# Nanobody mutations against a Cystobacterineae serine/threonine protein kinase

The target is a serine/threonine protein kinase from Cystobacterineae, possibly a single domain of it.

Target sequence: MRIIKRSLLCLCGALLLTTSFGCPATGAGRVALRPDGTPGPEECPEEALKAMRYLRLSVGDSALATLDVNQTDTSPITLYDGPVESMLDEDLGPLESPTRLYGRVWTGGSQVVIRYYAAHPPGGDKVPICAVARLAKGQLKKLPGSKPGMAILEFSVAGVYTVNEFR

Starting nanobody, numbered sequentially along the chain: QVQLVETGGGLVQPGGSLRLSCTASGFTVSSASMTWYRQAPGKQRELVAVIFAKTGKTNYTDSVRGRFTISRDNTKNMVYLQMNSLKPEDTAVYYCNVERYDSWGQGTQVTVSS

Structure prediction before any mutation:
Amino acid sequence: MRIIKRSLLCLCGALLLTTSFGCPATGAGRVALRPDGTPGPEECPEEALKAMRYLRLSVGDSALATLDVNQTDTSPITLYDGPVESMLDEDLGPLESPTRLYGRVWTGGSQVVIRYYAAHPPGGDKVPICAVARLAKGQLKKLPGSKPGMAILEFSVAGVYTVNEFR
Amino acid sequence: QVQLVETGGGLVQPGGSLRLSCTASGFTVSSASMTWYRQAPGKQRELVAVIFAKTGKTNYTDSVRGRFTISRDNTKNMVYLQMNSLKPEDTAVYYCNVERYDSWGQGTQVTVSS
Repeated sequence: MRIIKRSLLCLCGALLLTTSFGCPATGAGRVALRPDGTPGPEECPEEALKAMRYLRLSVGDSALATLDVNQTDTSPITLYDGPVESMLDEDLGPLESPTRLYGRVWTGGSQVVIRYYAAHPPGGDKVPICAVARLAKGQLKKLPGSKPGMAILEFSVAGVYTVNEFR
Repeated sequence: QVQLVETGGGLVQPGGSLRLSCTASGFTVSSASMTWYRQAPGKQRELVAVIFAKTGKTNYTDSVRGRFTISRDNTKNMVYLQMNSLKPEDTAVYYCNVERYDSWGQGTQVTVSS
């Protein structure tokens, strides 16, 4: 899709006639990339802020997580742009291990960026959250051999930190 | 209050060994994942080793795998980093960290030099 028009779209060329309201599925929530390929600012949705307050999940809560549930016990690992599923290795505030985290990976910058948008505790409902992955105060460093759209990381785990916005 | 204190750093020749210790207070070391980081002059802090709380599994950055071993002693509430076959590239300040409490020790200097 070349053009994601928020108002889209869809000036669907010839297809405008087709829709009552029903086309507005995509583009919403996409974040613009900075010139260096990293994602730009993104607000944490109010629904996620309310869920985190209800759960007593505080901004700055942190825990170690396995970055890719499909690459366990390996180092280095390879991450690709797009969706990622991580797994908590310890409790993140009230979210007990093993809670699955759903997020997206951006590999276009000098560091890998991972933003999480939902958590799924075992036996519970999926809840919206906002969190980021990083190592200590640093960002996720790419190893030599990384390519556009994919990044090699030396370590298969990272800290996951609850945030109230994505910067 | 969570506190971490690193000891055991020093000057050692290439190929030598050192054992770093991290004494924890304010929490039980088996209840949270414990990590060692290092920071060389002019570089960013990098993760070296982790021991996971629930499984006790360990993982290492590639540059130290097979040479360094992280372990813990729950009765003394301590975490260790055994460093063997040390290289000049291992020269750094080493920090013990517990991510869950965002807590760091003061660091201990390791210098590997002829």

All structures and outcomes here are model predictions, and none has been tested experimentally.

## 1. Arg100Asn

The Arg100Asn mutant is predicted to bind the target far worse. The binder's Arg100, in CDR3, only grazes target Ser62, Glu90 and Asp91, yet with asparagine the complex cannot be modelled reliably. Losing a positive charge near two carboxylates may contribute.

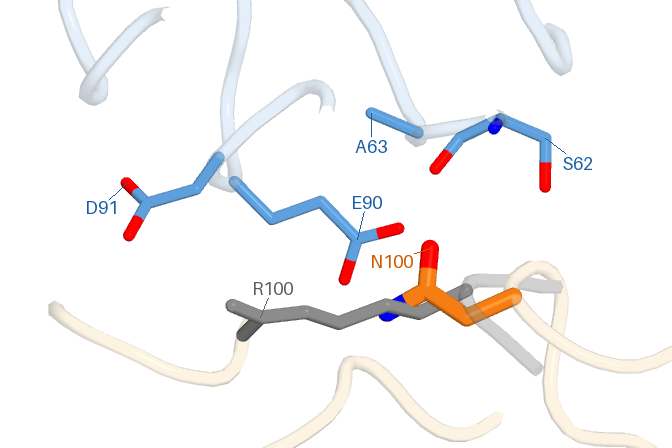
Arg100Asn near target Ser62, Glu90 and Asp91, with the old side chain gray, the new one orange and target residues blue. The close-ups each come from a single predicted structure, whose polar contacts are dashed; the description keeps to bonds found in a majority of the models.

## 2. Arg100Phe

The binder with Arg100Phe is predicted to fall far short of the parent sequence, the best design so far. Again no dependable binding mode emerges. Phenylalanine supplies bulk without charge, which suggests that size alone cannot replace arginine beside target Glu90 and Asp91.

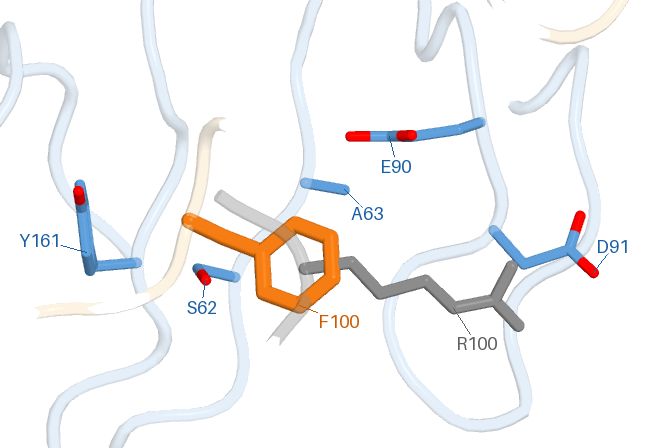
Arg100Phe overlaid on the parent's pose, near target Ser62, Glu90, Asp91 and Tyr161.

## 3. Lys54Tyr

Lys54Tyr likely makes the nanobody a looser binder than the parent sequence. In CDR2, Lys54 forms a salt bridge with target Asp91 and a hydrogen bond to the backbone of target Ser97. Tyrosine cannot supply that ion pair, which may explain why the mutant's placement is uncertain.

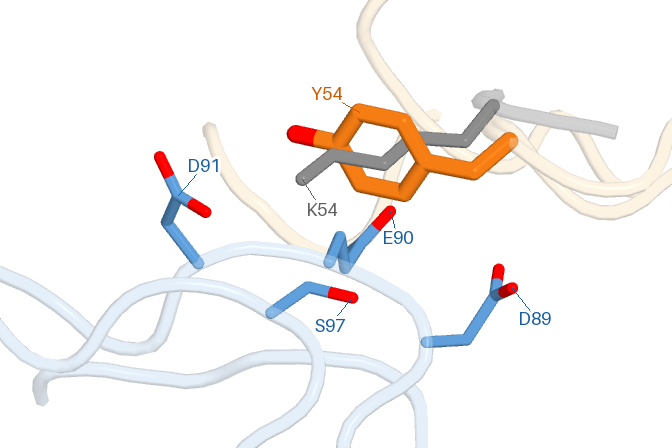
Lys54Tyr beside target Asp89, Glu90, Asp91 and Ser97.

## 4. Thr55Ser and Asn59Arg

Predicted binding after Thr55Ser and Asn59Arg, both in CDR2, is better than that of the parent sequence. Neither residue at binder position 55 touches the target consistently. Asn59 rests against target Phe155 and hydrogen-bonds to Ser156, whereas Arg59 keeps the Phe155 contact and trades the hydrogen bond for a salt bridge with target Asp73. Binder Leu47 and Asp62 also gain contacts with target Leu135 and Pro76, respectively.

The salt bridge is a plausible contributor, but the two mutations cannot be credited separately. Both are carried forward.

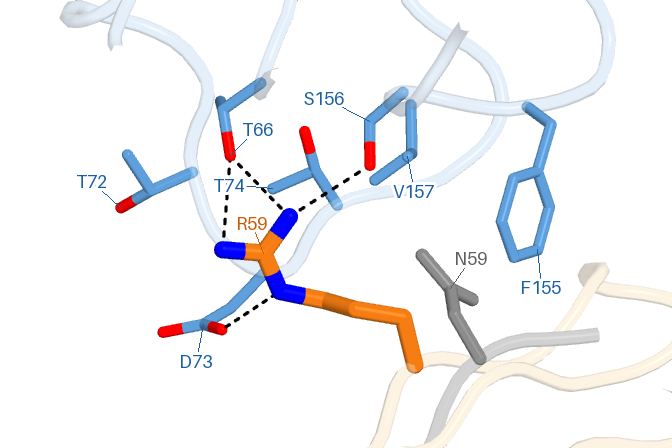
Asn59Arg among target Asp73, Phe155, Ser156 and Val157.

## 5. Arg59Ala

The Arg59Ala mutant is predicted to bind worse. Truncating this binder side chain removes the salt bridge with target Asp73 and leaves only a faint contact with Phe155. The position appears to need enough length to reach the target, and Arg59 stays.

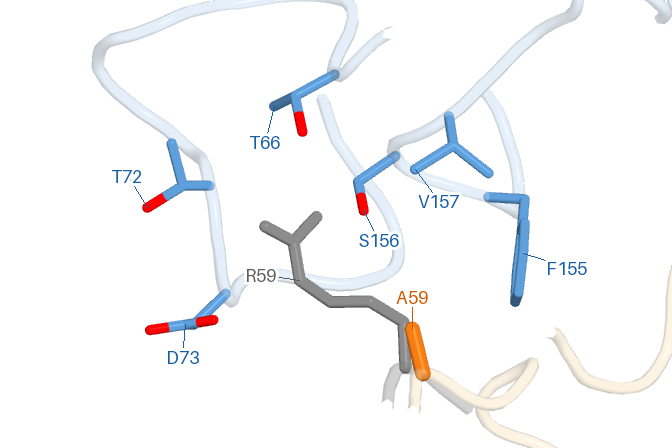
Arg59Ala near target Asp73, Phe155 and Val157.

## 6. Glu99Arg

The binder with Glu99Arg is expected to underperform the parent sequence. In CDR3, Glu99 lies against target Leu64 and Tyr161 and hydrogen-bonds to the latter. Arginine preserves these interactions and adds a hydrogen bond to target Ser62.

Elsewhere, binder Gln44 and Ser33 gain contacts with target Lys141 and Glu90, but Ser33 leaves target Leu64 and binder Asp102 loses its salt bridge with target Lys137. A long cationic side chain may fit this partly hydrophobic patch poorly.

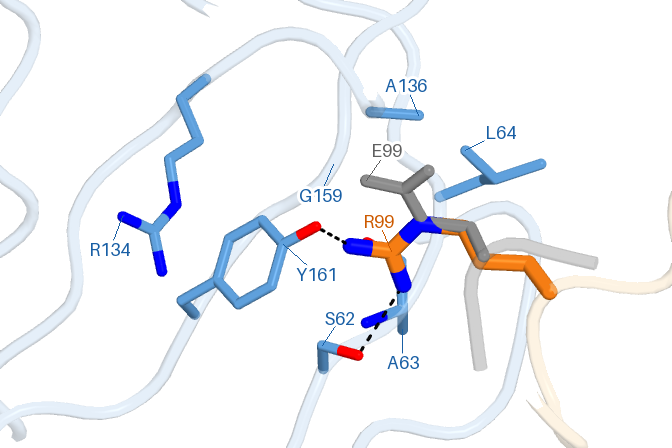
Glu99Arg near target Ser62, Leu64, Arg134 and Tyr161.

## 7. Arg100Thr

Arg100Thr likely makes the nanobody a much looser binder than the parent sequence. Threonine still brushes target Ser62 but no longer reaches Glu90 or Asp91. Such light contacts do not explain so large an effect, although all three neutral replacements so far point to a role for arginine's charge or reach.

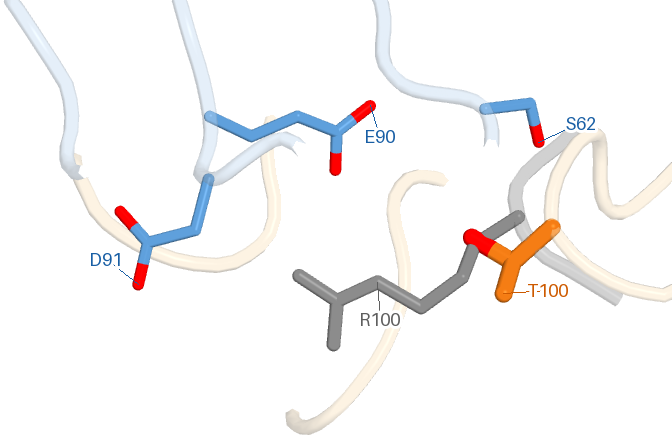
Arg100Thr near target Ser62, Glu90 and Asp91.

## 8. Glu99Ile

Modelled binding after Glu99Ile is better than that of the parent sequence. Isoleucine gives up the hydrogen bond to target Tyr161, but nestles against target Ser62, Ala63, Leu64 and Tyr161 and makes a backbone hydrogen bond with Ser62. Binder Trp104 gains contact with target Lys137, while binder Asp102 loses its salt bridge there and Tyr37 leaves target Ala136.

A compact nonpolar side chain probably suits these target strands better than either charged residue. Because this mutant also loses the Asp102 salt bridge, that loss alone is unlikely to explain the Glu99Arg result. Ile99 is carried forward.

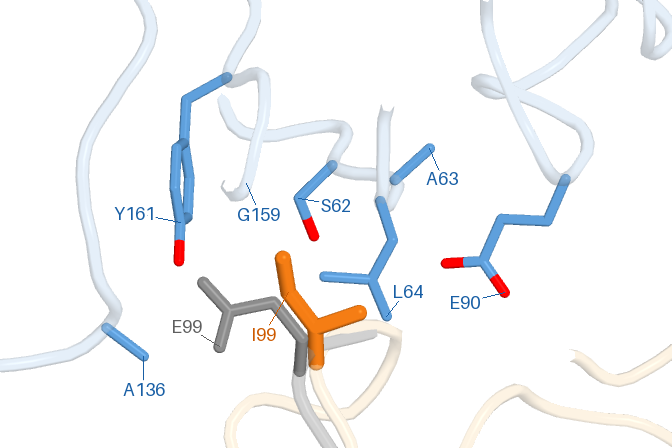
Glu99Ile against target Ser62, Ala63, Leu64 and Tyr161.

## 9. Phe52Leu and Arg100Lys

The mutant combining Phe52Leu and Arg100Lys is predicted to bind worse. In CDR2, Phe52 contacts target Leu64, Asp89 and Val157, of which leucine retains only Asp89. Lys100, like the arginine in this parent, just skims target Ser62. Binder Gln44 gains a hydrogen bond to target Lys141, and binder Asp62 leaves target Pro76. Either mutation could be responsible, and neither is kept.

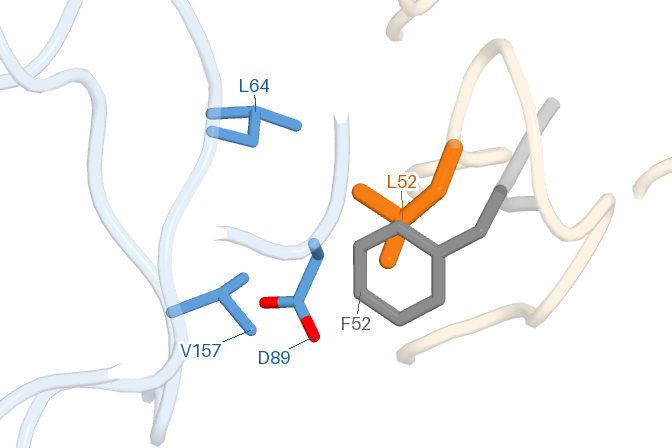
Phe52Leu beside target Leu64, Asp89 and Val157.

## 10. Val50Thr

The binder with Val50Thr is predicted to perform far below the parent sequence. Val50, in CDR2, sits against target Phe155, whereas threonine makes only glancing contact with it and with target Leu64. Binder Ile99 and Trp104 also lose contacts with target Ala63 and Lys137, respectively. The two side chains are similar in shape, so the likely cost is placing a hydroxyl group against a hydrophobic surface.

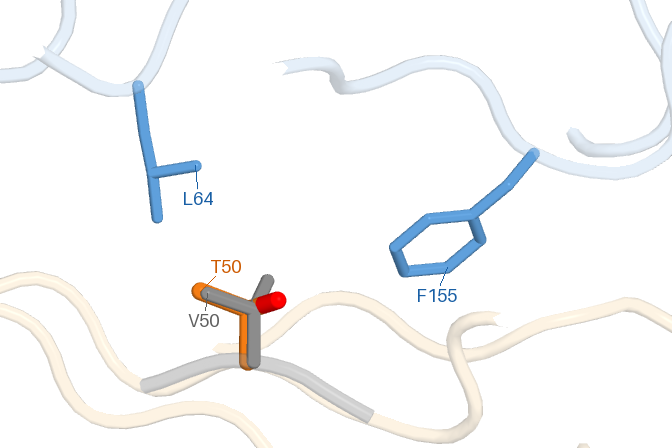
Val50Thr facing target Leu64 and Phe155.

## 11. Arg59Gln

Arg59Gln likely makes the nanobody a tighter binder than the parent sequence. In this parent, Arg59 pairs with target Asp73, hydrogen-bonds to the Thr72 backbone and contacts Phe155 and Val157. Glutamine keeps only Phe155 among these, but hydrogen-bonds to both the backbone and side chain of target Ser156.

Binder Lys57 now forms the salt bridge with target Asp73, and binder Val50 reaches target Val157. Target Glu154 gains a backbone hydrogen bond with binder Asp62 and is no longer close to the like-charged binder Glu46. Binder Asp62 and Ile99 each shed one packing contact. Glutamine seems to engage Ser156 while leaving Asp73 to another partner, and it is carried forward.

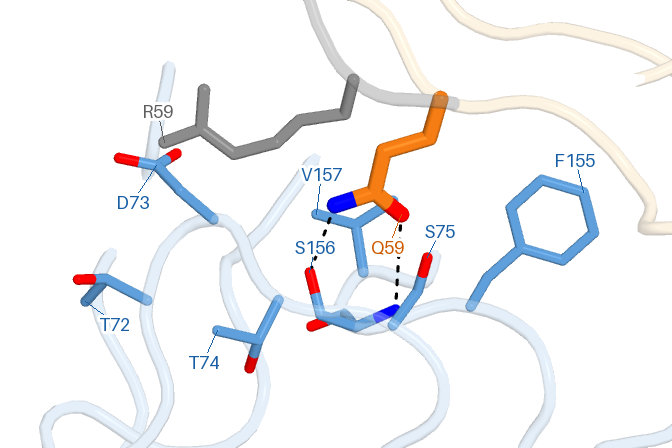
Arg59Gln among target Thr72, Asp73, Phe155, Ser156 and Val157.

## 12. Ser33Arg

Predicted binding after Ser33Arg is far worse than that of the parent sequence. Ser33, in CDR1, lies against target Leu64 and makes two hydrogen bonds with target Glu90, one involving the backbone. With arginine, no trustworthy arrangement of the complex is found. The site is probably too tight for a long side chain, despite the negative charge nearby.

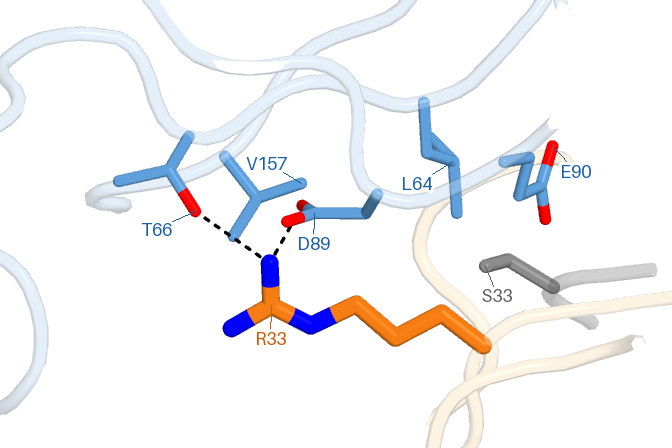
Ser33Arg near target Leu64, Asp89 and Glu90.

## 13. Ala53Lys

The Ala53Lys mutant is expected to bind worse. Ala53, in CDR2, hardly reaches target Asp89 and Glu90, and lysine leans on Glu90 without forming a salt bridge. Binder Lys54 loses its hydrogen bond to the target Ser97 backbone, while binder Phe52 and Arg45 lose contact with target Leu64 and Lys137, respectively. The added bulk may displace neighbors that were already well placed.

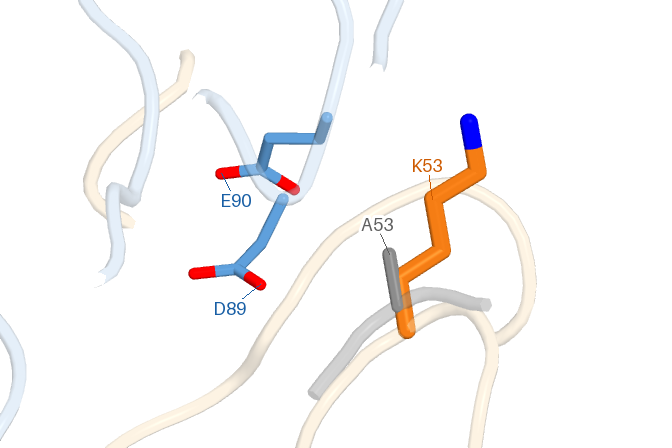
Ala53Lys beside target Asp89 and Glu90.

## 14. Ile99Leu

The binder with Ile99Leu is predicted to trail the parent sequence by a wide margin. Leucine preserves the backbone hydrogen bond with target Ser62 and the contacts with Ala63, Leu64, Gly159 and Tyr161. It adds packing against Ser62, and binder Arg100 gains a salt bridge with target Asp91.

However, binder Val50 and Phe52 lose contact with target Val157 and Leu64, respectively. These changes do not readily explain the size of the drop, but the result suggests that isoleucine's β-branched shape matters as well as its hydrophobicity.

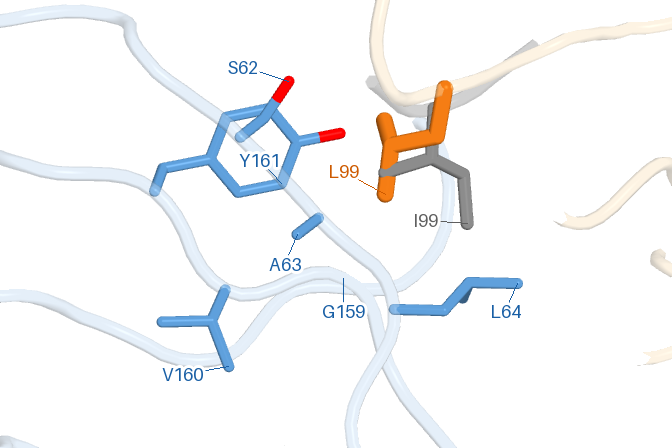
Ile99Leu against target Ser62, Ala63, Leu64, Gly159 and Tyr161.

## 15. Ser33Thr

Ser33Thr likely makes the nanobody a far looser binder than the parent sequence. Threonine stays against target Leu64 but loses both hydrogen bonds to target Glu90, and binder Lys54 loses its bond to the target Ser97 backbone. Together with Ser33Arg, this suggests that even one extra methyl group crowds the site.

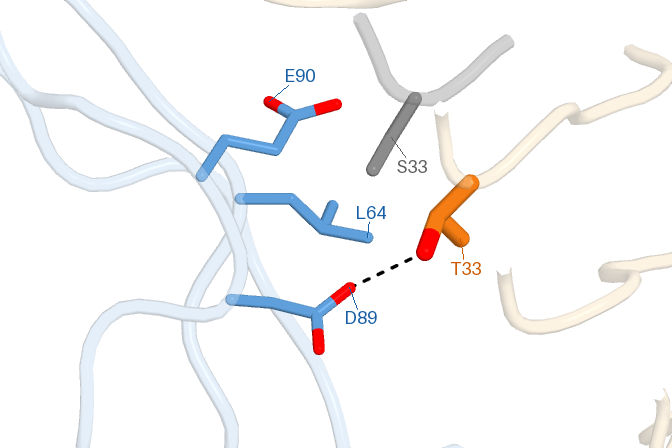
Ser33Thr near target Leu64, Asp89 and Glu90.

## 16. Phe52Leu

Computed binding after Phe52Leu alone is better than that of the parent sequence. Leucine keeps the contacts with target Leu64 and Asp89 and gives up Val157, which binder Gln59 now reaches. Binder Tyr37 and Arg100 gain contacts with target Lys137 and Asp91, respectively, while binder Ser33 loses one hydrogen bond to target Glu90.

The smaller side chain may let its neighbors settle closer, and Leu52 is carried forward. This casts suspicion on Arg100Lys in mutant 9, although that mutant also had Arg59 in place of Gln59.

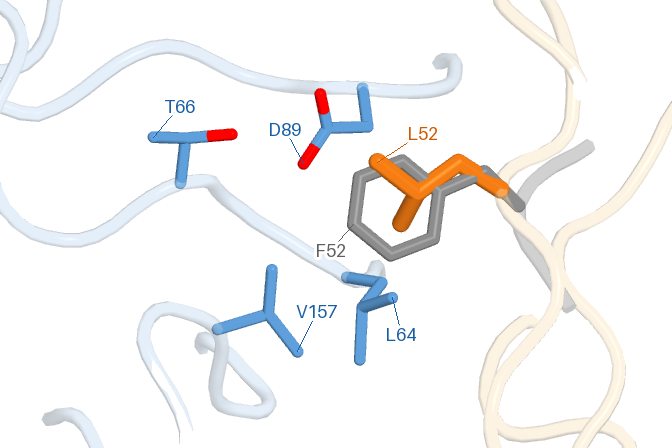
Phe52Leu beside target Leu64, Thr66, Asp89 and Val157.

## 17. Gln59Ala

The Gln59Ala mutant is predicted to bind far worse. Alanine loses both hydrogen bonds to target Ser156 and the contact with Val157, and scarcely meets Phe155. Binder Val50 also leaves target Phe155, and binder Tyr37 and Arg100 lose their new contacts. As with Arg59Ala, a methyl group appears too short to engage this loop, so Gln59 stays.

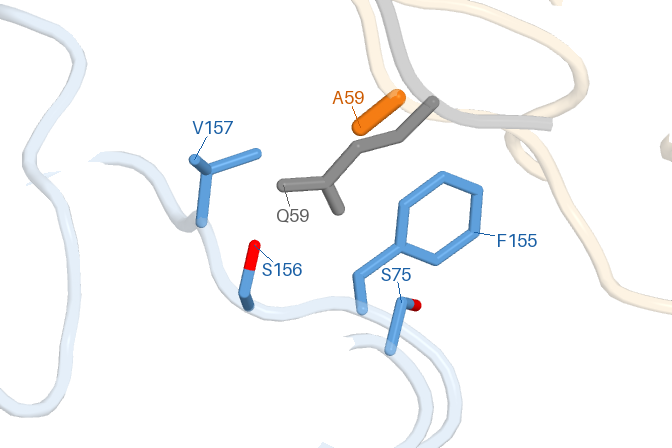
Gln59Ala near target Phe155, Ser156 and Val157.

## What the predictions favor

The best design is mutant 16, which differs from the start by Phe52Leu, Thr55Ser, Asn59Gln and Glu99Ile. It is predicted to bind far better than the starting nanobody, and its interface is modelled with confidence.

Final sequence: QVQLVETGGGLVQPGGSLRLSCTASGFTVSSASMTWYRQAPGKQRELVAVILAKSGKTQYTDSVRGRFTISRDNTKNMVYLQMNSLKPEDTAVYYCNVIRYDSWGQGTQVTVSS

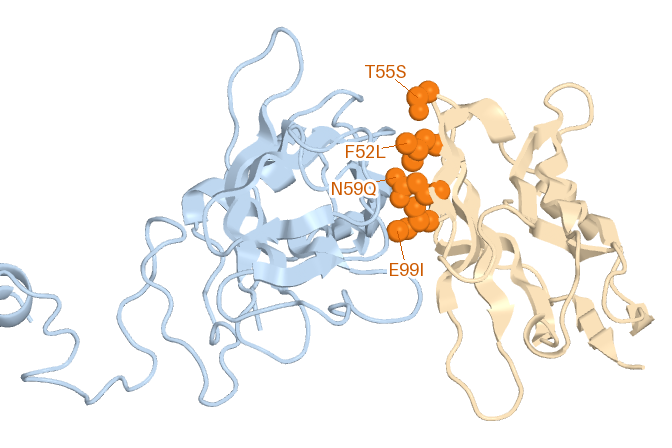
The final complex, with the target pale blue, the binder pale orange and side chains that differ from the start as orange spheres.

The predictions favor closely fitted nonpolar side chains over target Leu64, Phe155, Val157 and Tyr161: isoleucine at binder position 99, valine at 50 and leucine at 52. Binder Leu47 also covers target Phe155, and Tyr37 and Trp104 cover target Ala136 and Lys137, although these three framework positions are not varied.

Around that core, the models favor glutamine at binder position 59 to hydrogen-bond with target Ser156, and a small serine at 33 beside target Glu90. They also favor keeping the binder's positive charges: Lys54 near target Ser97, Arg100 paired with target Asp91, and the unvaried Lys57 paired with target Asp73.

The changes to avoid in the binder, according to the predictions, are enlarging Ser33 or Ala53, adding polarity at 50, putting tyrosine at 54, truncating 59, using leucine or a charged residue at 99, and replacing Arg100.